# Design review: an antibody Fv against a Mesorhizobium DUF6894 protein

A phenylalanine on a target helix, one turn from a lysine, marked this site, which continued across nearby strands and a loop. The target was a DUF6894 domain-containing protein from an unclassified Mesorhizobium, possibly just one domain of it. Every structure and binding outcome here came from computation, not experiment.

Target sequence: MALYYFDVDDNGTFYPDDEGTECDTFDQVKEEATRALVEIIKDSLPYGDRHKLVIKVREDGGAIVLRASII

Starting Fv: VH: QVQLVQSGAEVKKPGASVKVSCKASGYTFTSGTIGWFRQAPGQGLEWIGDINPRSGKQNYNEIFKGKATMTADTSTNTAYMELSSLRSEDTAVYYCSRATTDTRFAYWGQGTLVTVSS VL: DIQMTQRPDSLSASVGDRVTMSCKSSQSYNPFIIIEFNLTWYQQKPGQPPKLLIYWFDERASGVPDRFSGSGSGTDFTFTISSLQPEDIATYYCQNDEYPYRTFGQGTKVEIK

In silico complex, binder last:
């Protein structure tokens, strides 16, 4: 189990995740990033046909370990 | 400049242990994770694990769990990797590397040859 | 388990040639959500540690010559040397930084004819 932070980059505006989410496996990290992306998109509809949304997942120590985005 | 200086080559018998050191300089030691890798003669690279010197948190490649132990000493800016129960298949060059947030493993030590032979 | 299949295992080319090699990940991708990991390319010359050339698919590390480039996404990645130089004799490795695997490709050995 490890703590991961799911920062949001929404059209260049950065929203840091100060709480983090504990995950047992990296598959759970991917699932959480996907869920976060989907939830933000749902709240934005029908807005933003040029909406650049990236979830940048950080591990403890600050390194970005994955990026999730929508086509 | 960022520099990682590793301990010298080791020759060990099967069943012994070895501890490789990696002394860091030129940056804040606690600002980056130290990764450990190995390369057997004529083979590719393998990730062994990494350690966060600030928190002491360790992550291991599954095949090295129980085999490798990583530690970090912030008072001497030195990371260590110990291998136990050495076998001839553990003969390799062992590397430490510093991760950064942008590039990950960009800075590498010179390597430490560990030879395991009867 | 994530496997990185690197091709070719070796190649031989003349100075000035364009050289390419590939890495392929065994991991599947969601067609609507892109999940990306730091995909890096290392150069390793005999007797030396690896040297990072490319990170995040196509970003050139500081001081790396323009002839080195990376491309690709998802599961298929390509590394190119646009004009091979004598000093480029080395083995090149890709690495997928997907934790907890952090798997390297088998390497591509590049030689001069």
């Amino acid at each position: 189990m490890a703590l991961y932070y799911f920062d949001v980059d929404d059209n260049g505006t950065f929203y840091p995740d100060d709480e983090g989410t504990e995950c047992d496996t990296f598959d759970q990290v991917k699932e959480e990033a996907t869920r976060a992306l989907v939830e933000i998109i749902k709240d934005s509809l029908p807005y933003g046909d040029r909406h650049k949304l990236v979830i940048k997942v950080r591990e403890d120590g600050g390194a970005i370990v994955l990026r999730a985005s929508i086509i | 400049q960022v520099q990682l200086v590793q301990s010298g080559a080791e020759v060990k018998k099967p069943g012994a242990s070895v501890k490789v050191s990696c002394k860091a300089s030129g940056y804040t030691f606690t600002s980056g994770t130290i990764g450990w890798f190995r390369q057997a003669p004529g083979q590719g690279l393998e990730w062994i694990g990494d350690i966060n010197p600030r928190s002491g948190k360790q992550n291991y490649n599954e095949i090295f769990k129980g085999k490798a132990t990583m530690t970090a000493d912030t008072s001497t800016n030195t990371a260590y990797m110990e291998l136990s129960s050495l076998r001839s298949e553990d003969t390799a060059v062992y590397y430490c590397s510093r991760a950064t947030t942008d590039t990950r493993f960009a800075y590498w030590g010179q390597g430490t040859l560990v030879t395991v032979s009867s | 388990d994530i496997q990185m299949t690197q091709r070719p295992d070796s190649l031989s080319a003349s100075v000035g040639d364009r050289v390419t090699m590939s890495c392929k990940s065994s991991q599947s991708y969601n067609p609507f959500i892109i999940i990306e990991f730091n995909l890096t390319w290392y150069q390793q010359k005999p007797g030396q540690p690896p040297k990072l050339l490319i990170y995040w698919f196509d970003e050139r590390a500081s001081g790396v010559p323009d002839r080195f480039s990376g491309s690709g996404s998802g599961t298929d990645f390509t590394f190119t040397i646009s004009s091979l130089q004598p000093e480029d004799i080395a083995t090149y490795y890709c690495q997928n930084d997907e934790y907890p695997y952090r798997t390297f490709g088998q390497g591509t050995k590049v030689e001069i004819k």

HC and LC denote the binder's heavy and light chains, with residues numbered sequentially along each. At the start, LC CDR-L1 made backbone hydrogen bonds to target Arg67, Ser69 and Ile71 and reached the helix. CDR-L3 met target Phe26 and Lys30, while the HC lay against the target loop around Gly62. The starting Fv served as the first lead.

## Step 1: LC 34 and 99

LC isoleucine 34 to valine and LC tyrosine 99 to glutamate together gave a predicted tighter binder than the start. Val34 preserved the backbone bond to target Ser69 and the packing on Ile71. Glu99 still lay against target Phe26 and added a hydrogen bond to Tyr4, which may have outweighed the nearby negative charge of target Glu59. LC Ile33 lost contact with target Leu37. Both changes entered the current lead.

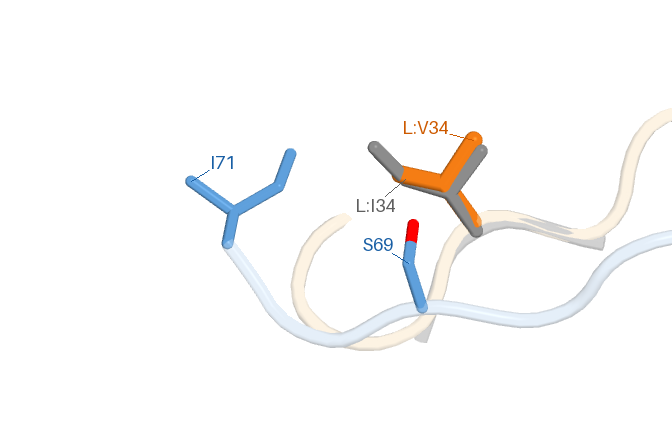
LC isoleucine 34 to valine beside target Ser69 and Ile71, with the old side chain gray, the new one orange and target residues blue. Throughout, dashed lines are the polar contacts of just the one model drawn; only those that persist from model to model count as bonds in the text.

## Step 2: HC 33 and LC 37

Binding was evaluated for HC threonine 33 to isoleucine with LC phenylalanine 37 to glycine, and the pair hurt it in the prediction. The LC Phe37 ring had rested on target Phe26, Lys30 and Leu66, whereas glycine only grazed Val65 and Leu66. HC position 33 lost just a marginal contact with target Glu59, so the missing ring was the likelier cause. Neither change was kept.

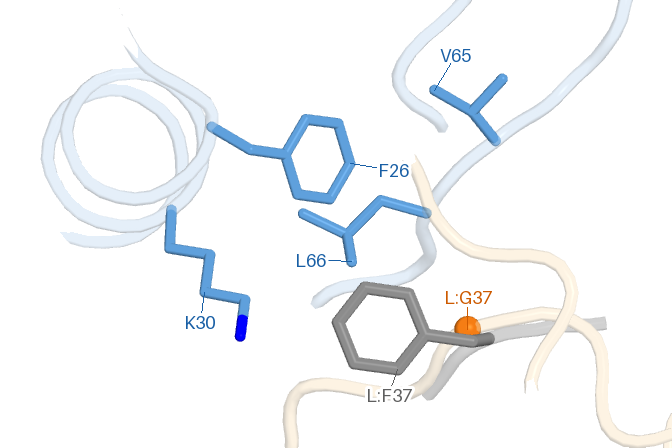
LC phenylalanine 37 to glycine, with target Phe26, Lys30, Val65 and Leu66.

## Step 3: LC 37 and 56

The binder with LC phenylalanine 37 to aspartate and LC tryptophan 56 to glutamate was predicted to fall far short of the current lead. Trp56 had covered target Ile64, Leu66 and Arg67. In a shifted pose, Glu56 formed a salt bridge with target Arg67, and Asp37 met Arg67 and hydrogen-bonded to Ser69. HC Lys57 replaced HC Arg104 as the partner of target Glu59. These polar gains apparently could not replace two rings on a largely hydrophobic surface, and the pair was dropped.

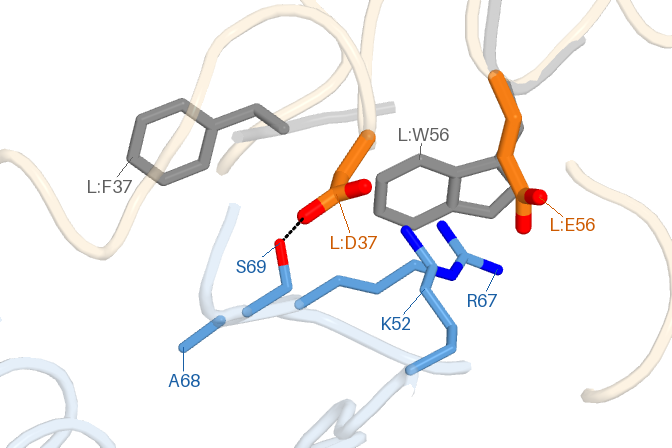
LC phenylalanine 37 to aspartate and tryptophan 56 to glutamate near target Arg67, Ala68 and Ser69, with the old binder overlaid on the new pose.

## Step 4: HC 100 and LC 98

HC threonine 100 to isoleucine with LC glutamate 98 to asparagine seemed to diminish predicted affinity sharply. Glu98 had packed on target Phe26 and formed a salt bridge with Lys30, but the shorter, neutral asparagine scarcely reached either. That probably mattered more than the loss of HC Thr100's faint contact with target Ala63. The lead stood.

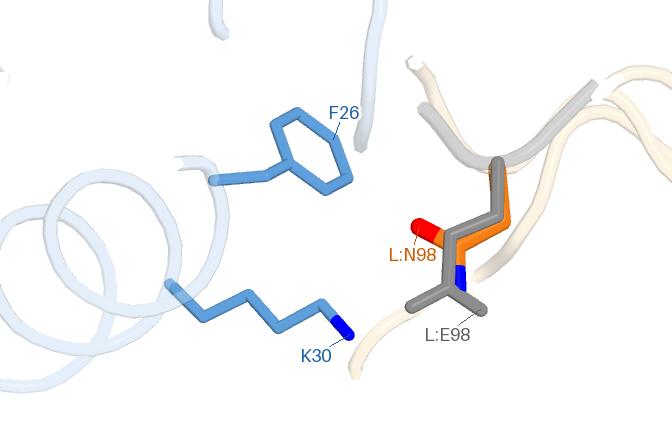
LC glutamate 98 to asparagine, with target Phe26 and Lys30.

## Step 5: HC 33 and 101

Under HC threonine 33 to isoleucine and HC threonine 101 to serine, computed affinity held about steady. Position 33 still brushed target Glu59. Ser101 packed on target Ala63 in place of threonine's contact with Gly62 and backbone bond to Ile64. Neither was adopted, but the tolerance of HC Ile33 pointed further toward the LC glycine as the problem in step 2.

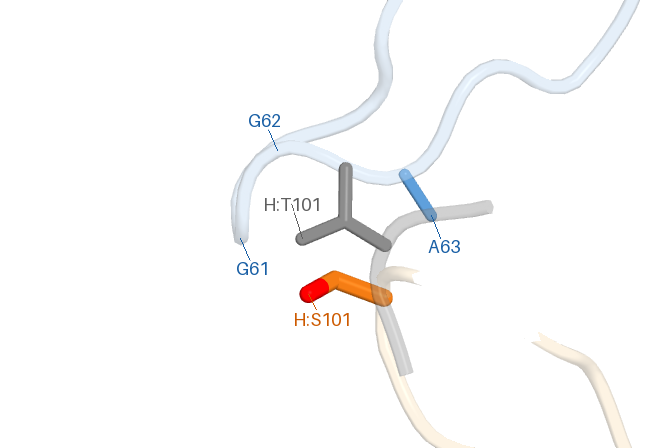
HC threonine 101 to serine, with target Gly61, Gly62 and Ala63.

## Step 6: LC 32 and 33

LC phenylalanine 32 to tryptophan and LC isoleucine 33 to phenylalanine produced a much looser predicted binder. The pose moved, and Trp32 lay on target Lys30 and Glu31, giving up the backbone bond to Ile71. Phe33 found no stable contact where isoleucine had touched target Thr34, and LC Phe37 left target Phe26. The added bulk may have prevented CDR-L1 from seating along the strand. Both were discarded.

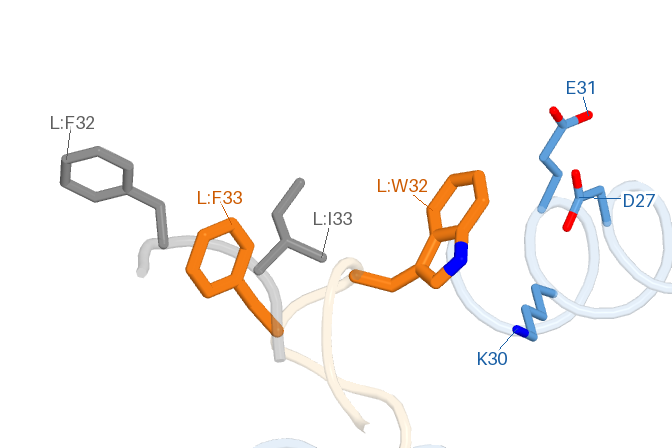
LC phenylalanine 32 to tryptophan and isoleucine 33 to phenylalanine near target Asp27, Lys30 and Glu31, with the old binder overlaid on the new pose.

## Step 7: LC 33 and 98

LC isoleucine 33 to threonine with LC glutamate 98 to aspartate hurt modelled binding. Asp98 retained the salt bridge to target Lys30 but not the packing on Phe26, and the more polar Thr33 lost target Thr34. The pose shifted, breaking the links from LC Phe32 to target Ile71 and from HC Arg104 to target Glu59. Keeping the charge was not enough in this pair, which was set aside.

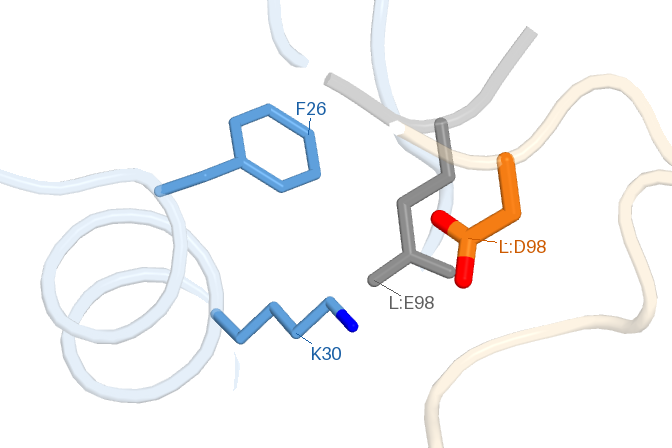
LC glutamate 98 to aspartate, with target Phe26 and Lys30.

## Step 8: LC 32 and 99

The binder with LC phenylalanine 32 to serine and LC glutamate 99 to tyrosine badly underperformed the current lead in the prediction. Previously, Phe32 had bonded to the backbone of target Ile71, and Glu99 had met Tyr4 and Phe26. No reliable pose emerged, so contacts could not explain the result. The lead was unchanged.

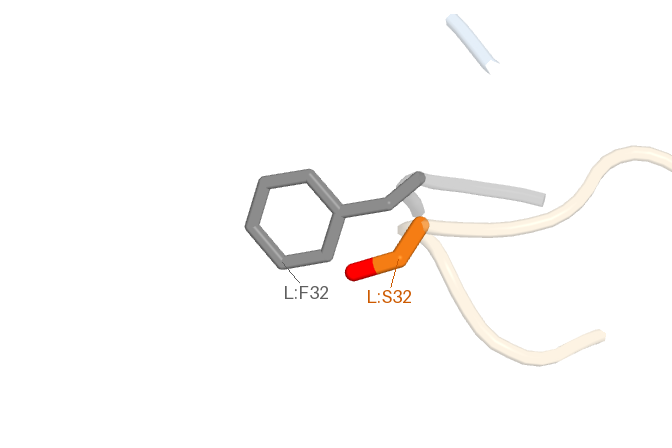
LC phenylalanine 32 to serine, with no target residue close enough to draw.

## Step 9: LC 37 and 99

LC phenylalanine 37 to threonine with LC glutamate 99 to tyrosine appeared to lower predicted affinity. Thr37 touched target Phe26 but no longer packed on Lys30 or Leu66, and Tyr99 only skimmed Tyr4 and Phe26. HC Asn52 and Arg54 also let go of target Asp60. The pair was rejected. Tyr99 gave a milder setback here than in step 8, hinting that Ser32 had contributed there.

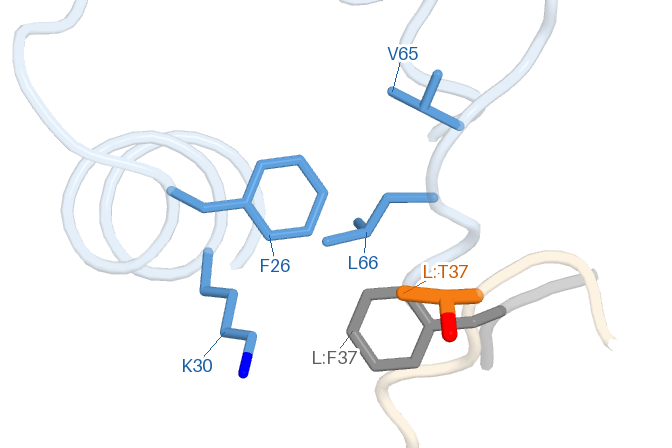
LC phenylalanine 37 to threonine, with target Phe26, Lys30, Val65 and Leu66.

## Step 10: LC 97

Under LC aspartate 97 to phenylalanine, computed affinity went down. Neither side chain made lasting target contact. Although LC Ile33 regained target Leu37, LC Glu99 lost its bond to target Tyr4 and HC Arg54 its salt bridge to target Asp60. The effect was presumably indirect, perhaps through the shape of CDR-L3. Asp97 stayed.

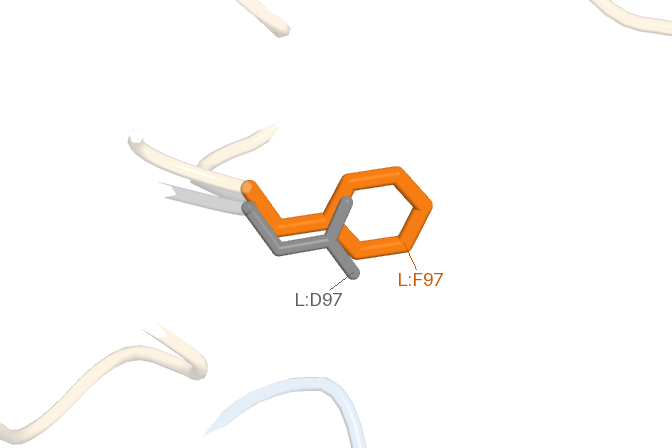
LC aspartate 97 to phenylalanine, with no target residue within drawing range.

## Step 11: LC 98

LC glutamate 98 to glutamine was evaluated alone, and the result was a looser predicted binder than the current lead. Glutamine, similar in size but neutral, kept the packing on target Phe26 and lost the salt bridge to Lys30. LC Ile35 also came off that lysine. This was the clearest evidence that the charge mattered, and Glu98 remained.

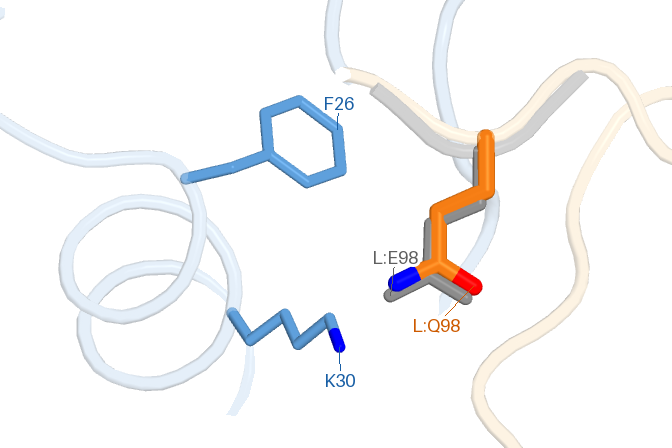
LC glutamate 98 to glutamine, with target Phe26 and Lys30.

## Step 12: LC 32 and 34

LC phenylalanine 32 to tyrosine with LC valine 34 to lysine helped modelled binding. Tyr32 held the backbone bond to target Ile71. Lys34 kept the bond to target Ser69 and the packing on Ile71, plausibly through its long aliphatic stem. LC Ile35 lost contact with target Lys30, and nothing in the contacts accounted for the gain. Both changes joined the current lead.

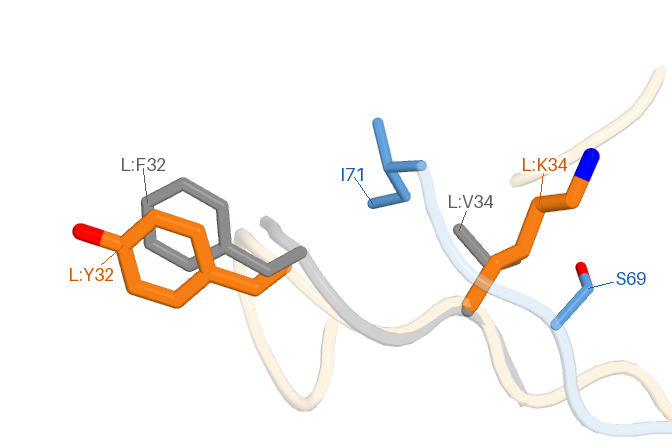
LC phenylalanine 32 to tyrosine and valine 34 to lysine, with target Ser69 and Ile71.

## Step 13: HC 33

The binder with HC threonine 33 to serine roughly matched the current lead in predicted binding. Both small hydroxyl side chains only grazed target Glu59, consistent with a peripheral position. Threonine was retained.

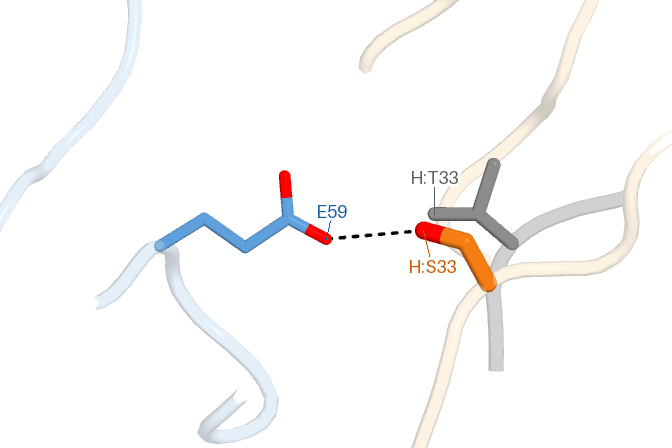
HC threonine 33 to serine, with target Glu59.

## Step 14: LC 35

LC isoleucine 35 to phenylalanine seemed to enhance predicted affinity. In the current lead, isoleucine had packed only on target Leu66, while the ring reached Lys30, Leu66 and Ala68. It probably filled the space between helix and strand more completely. The change was carried forward.

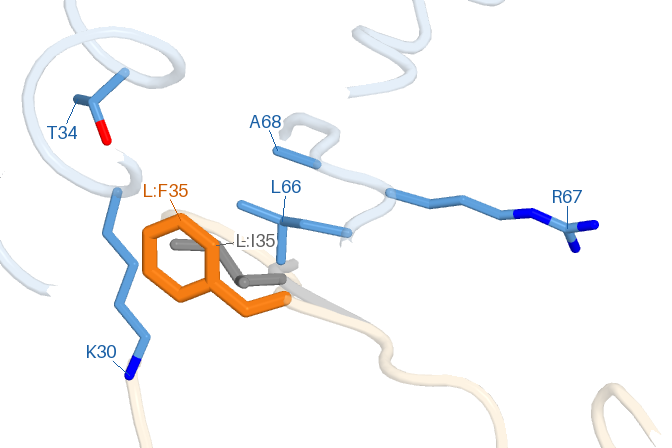
LC isoleucine 35 to phenylalanine, with target Lys30, Thr34, Leu66, Arg67 and Ala68.

## Step 15: HC 101 and LC 97

Under HC threonine 101 to glutamate and LC aspartate 97 to phenylalanine, modelled affinity fell. Glu101 packed on target Gly62 as threonine had, and position 97 stayed off the target. Hydrogen bonds were lost from HC Lys57 and LC Glu99 to target Tyr4, and from HC Asn52 to target Asp60. The resemblance to step 10 implicated Phe97. Neither change was kept.

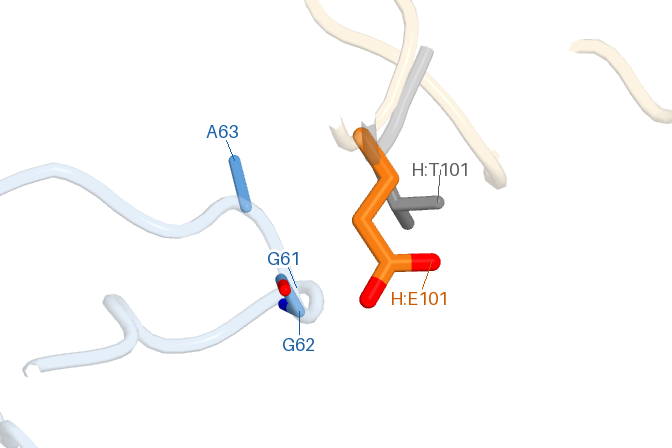
HC threonine 101 to glutamate, with target Gly61, Gly62 and Ala63.

## Step 16: HC 101 and LC 33

HC threonine 101 to glutamate with LC isoleucine 33 to valine gave a binder predicted to be about as tight as the current lead. Glu101 again rested on target Gly62, and the smaller Val33 kept target Thr34 but lost Leu37. The lead stood, and the tolerance of Glu101 strengthened the case against Phe97.

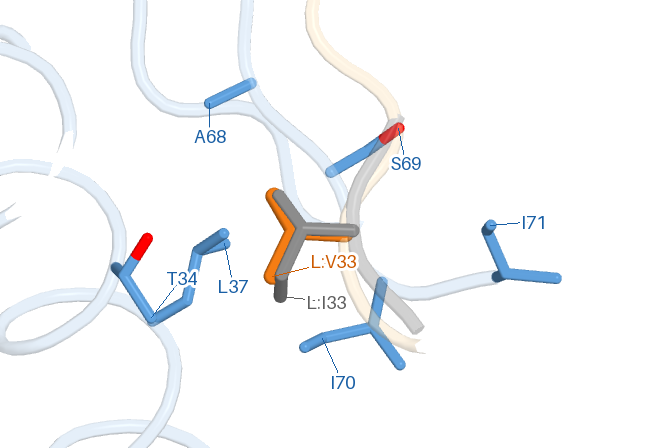
LC isoleucine 33 to valine, with target Thr34, Leu37, Ala68, Ser69, Ile70 and Ile71.

## What the predictions favored

The best design was the lead from step 14, carrying LC Tyr32, Lys34, Phe35 and Glu99. It was predicted to bind far better than the start, with a confidently modelled interface.

Final Fv: VH: QVQLVQSGAEVKKPGASVKVSCKASGYTFTSGTIGWFRQAPGQGLEWIGDINPRSGKQNYNEIFKGKATMTADTSTNTAYMELSSLRSEDTAVYYCSRATTDTRFAYWGQGTLVTVSS VL: DIQMTQRPDSLSASVGDRVTMSCKSSQSYNPYIKFEFNLTWYQQKPGQPPKLLIYWFDERASGVPDRFSGSGSGTDFTFTISSLQPEDIATYYCQNDEEPYRTFGQGTKVEIK

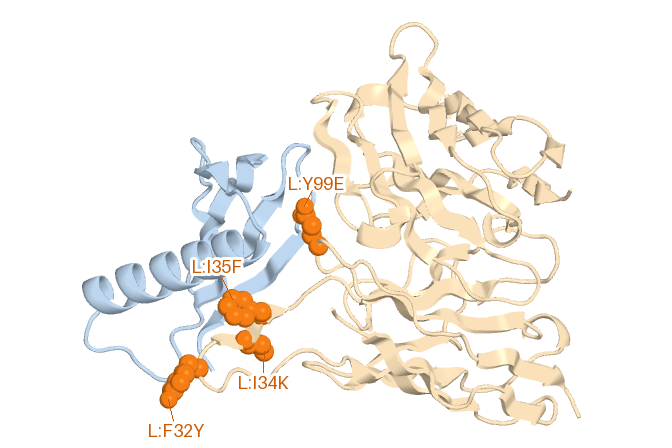
The final complex, with the target pale blue, the binder pale orange and side chains that differ from the start as orange spheres.

The predictions favored a CDR-L1 paired along the target strand, with the backbones of LC 32, 34 and 36 bonded to target Ile71, Ser69 and Arg67. Phenylalanine or tyrosine suited LC 32, isoleucine or valine suited LC 33, and LC 34 accepted aliphatic residues or lysine. Aromatic rings at LC 35, 37 and 56 covered the surface formed by target Phe26, Ile64, Leu66, Ala68 and the stems of Lys30 and Arg67.

Around that core, the models preferred glutamate at LC 98 for target Lys30. Glutamate at LC 99 bonded to target Tyr4, although it was never tested alone. HC Asn52, Arg54, Lys57 and Arg104, never varied, supplied polar partners for target Asp60, Tyr4 and Glu59, while HC 33 and 101 appeared permissive.

The predictions argued against neutralizing LC 98 or placing phenylalanine at LC 97. From paired changes, they also disfavored small or polar residues at LC 37, an acid at LC 56, serine at LC 32, and added bulk at LC 32 and 33 together.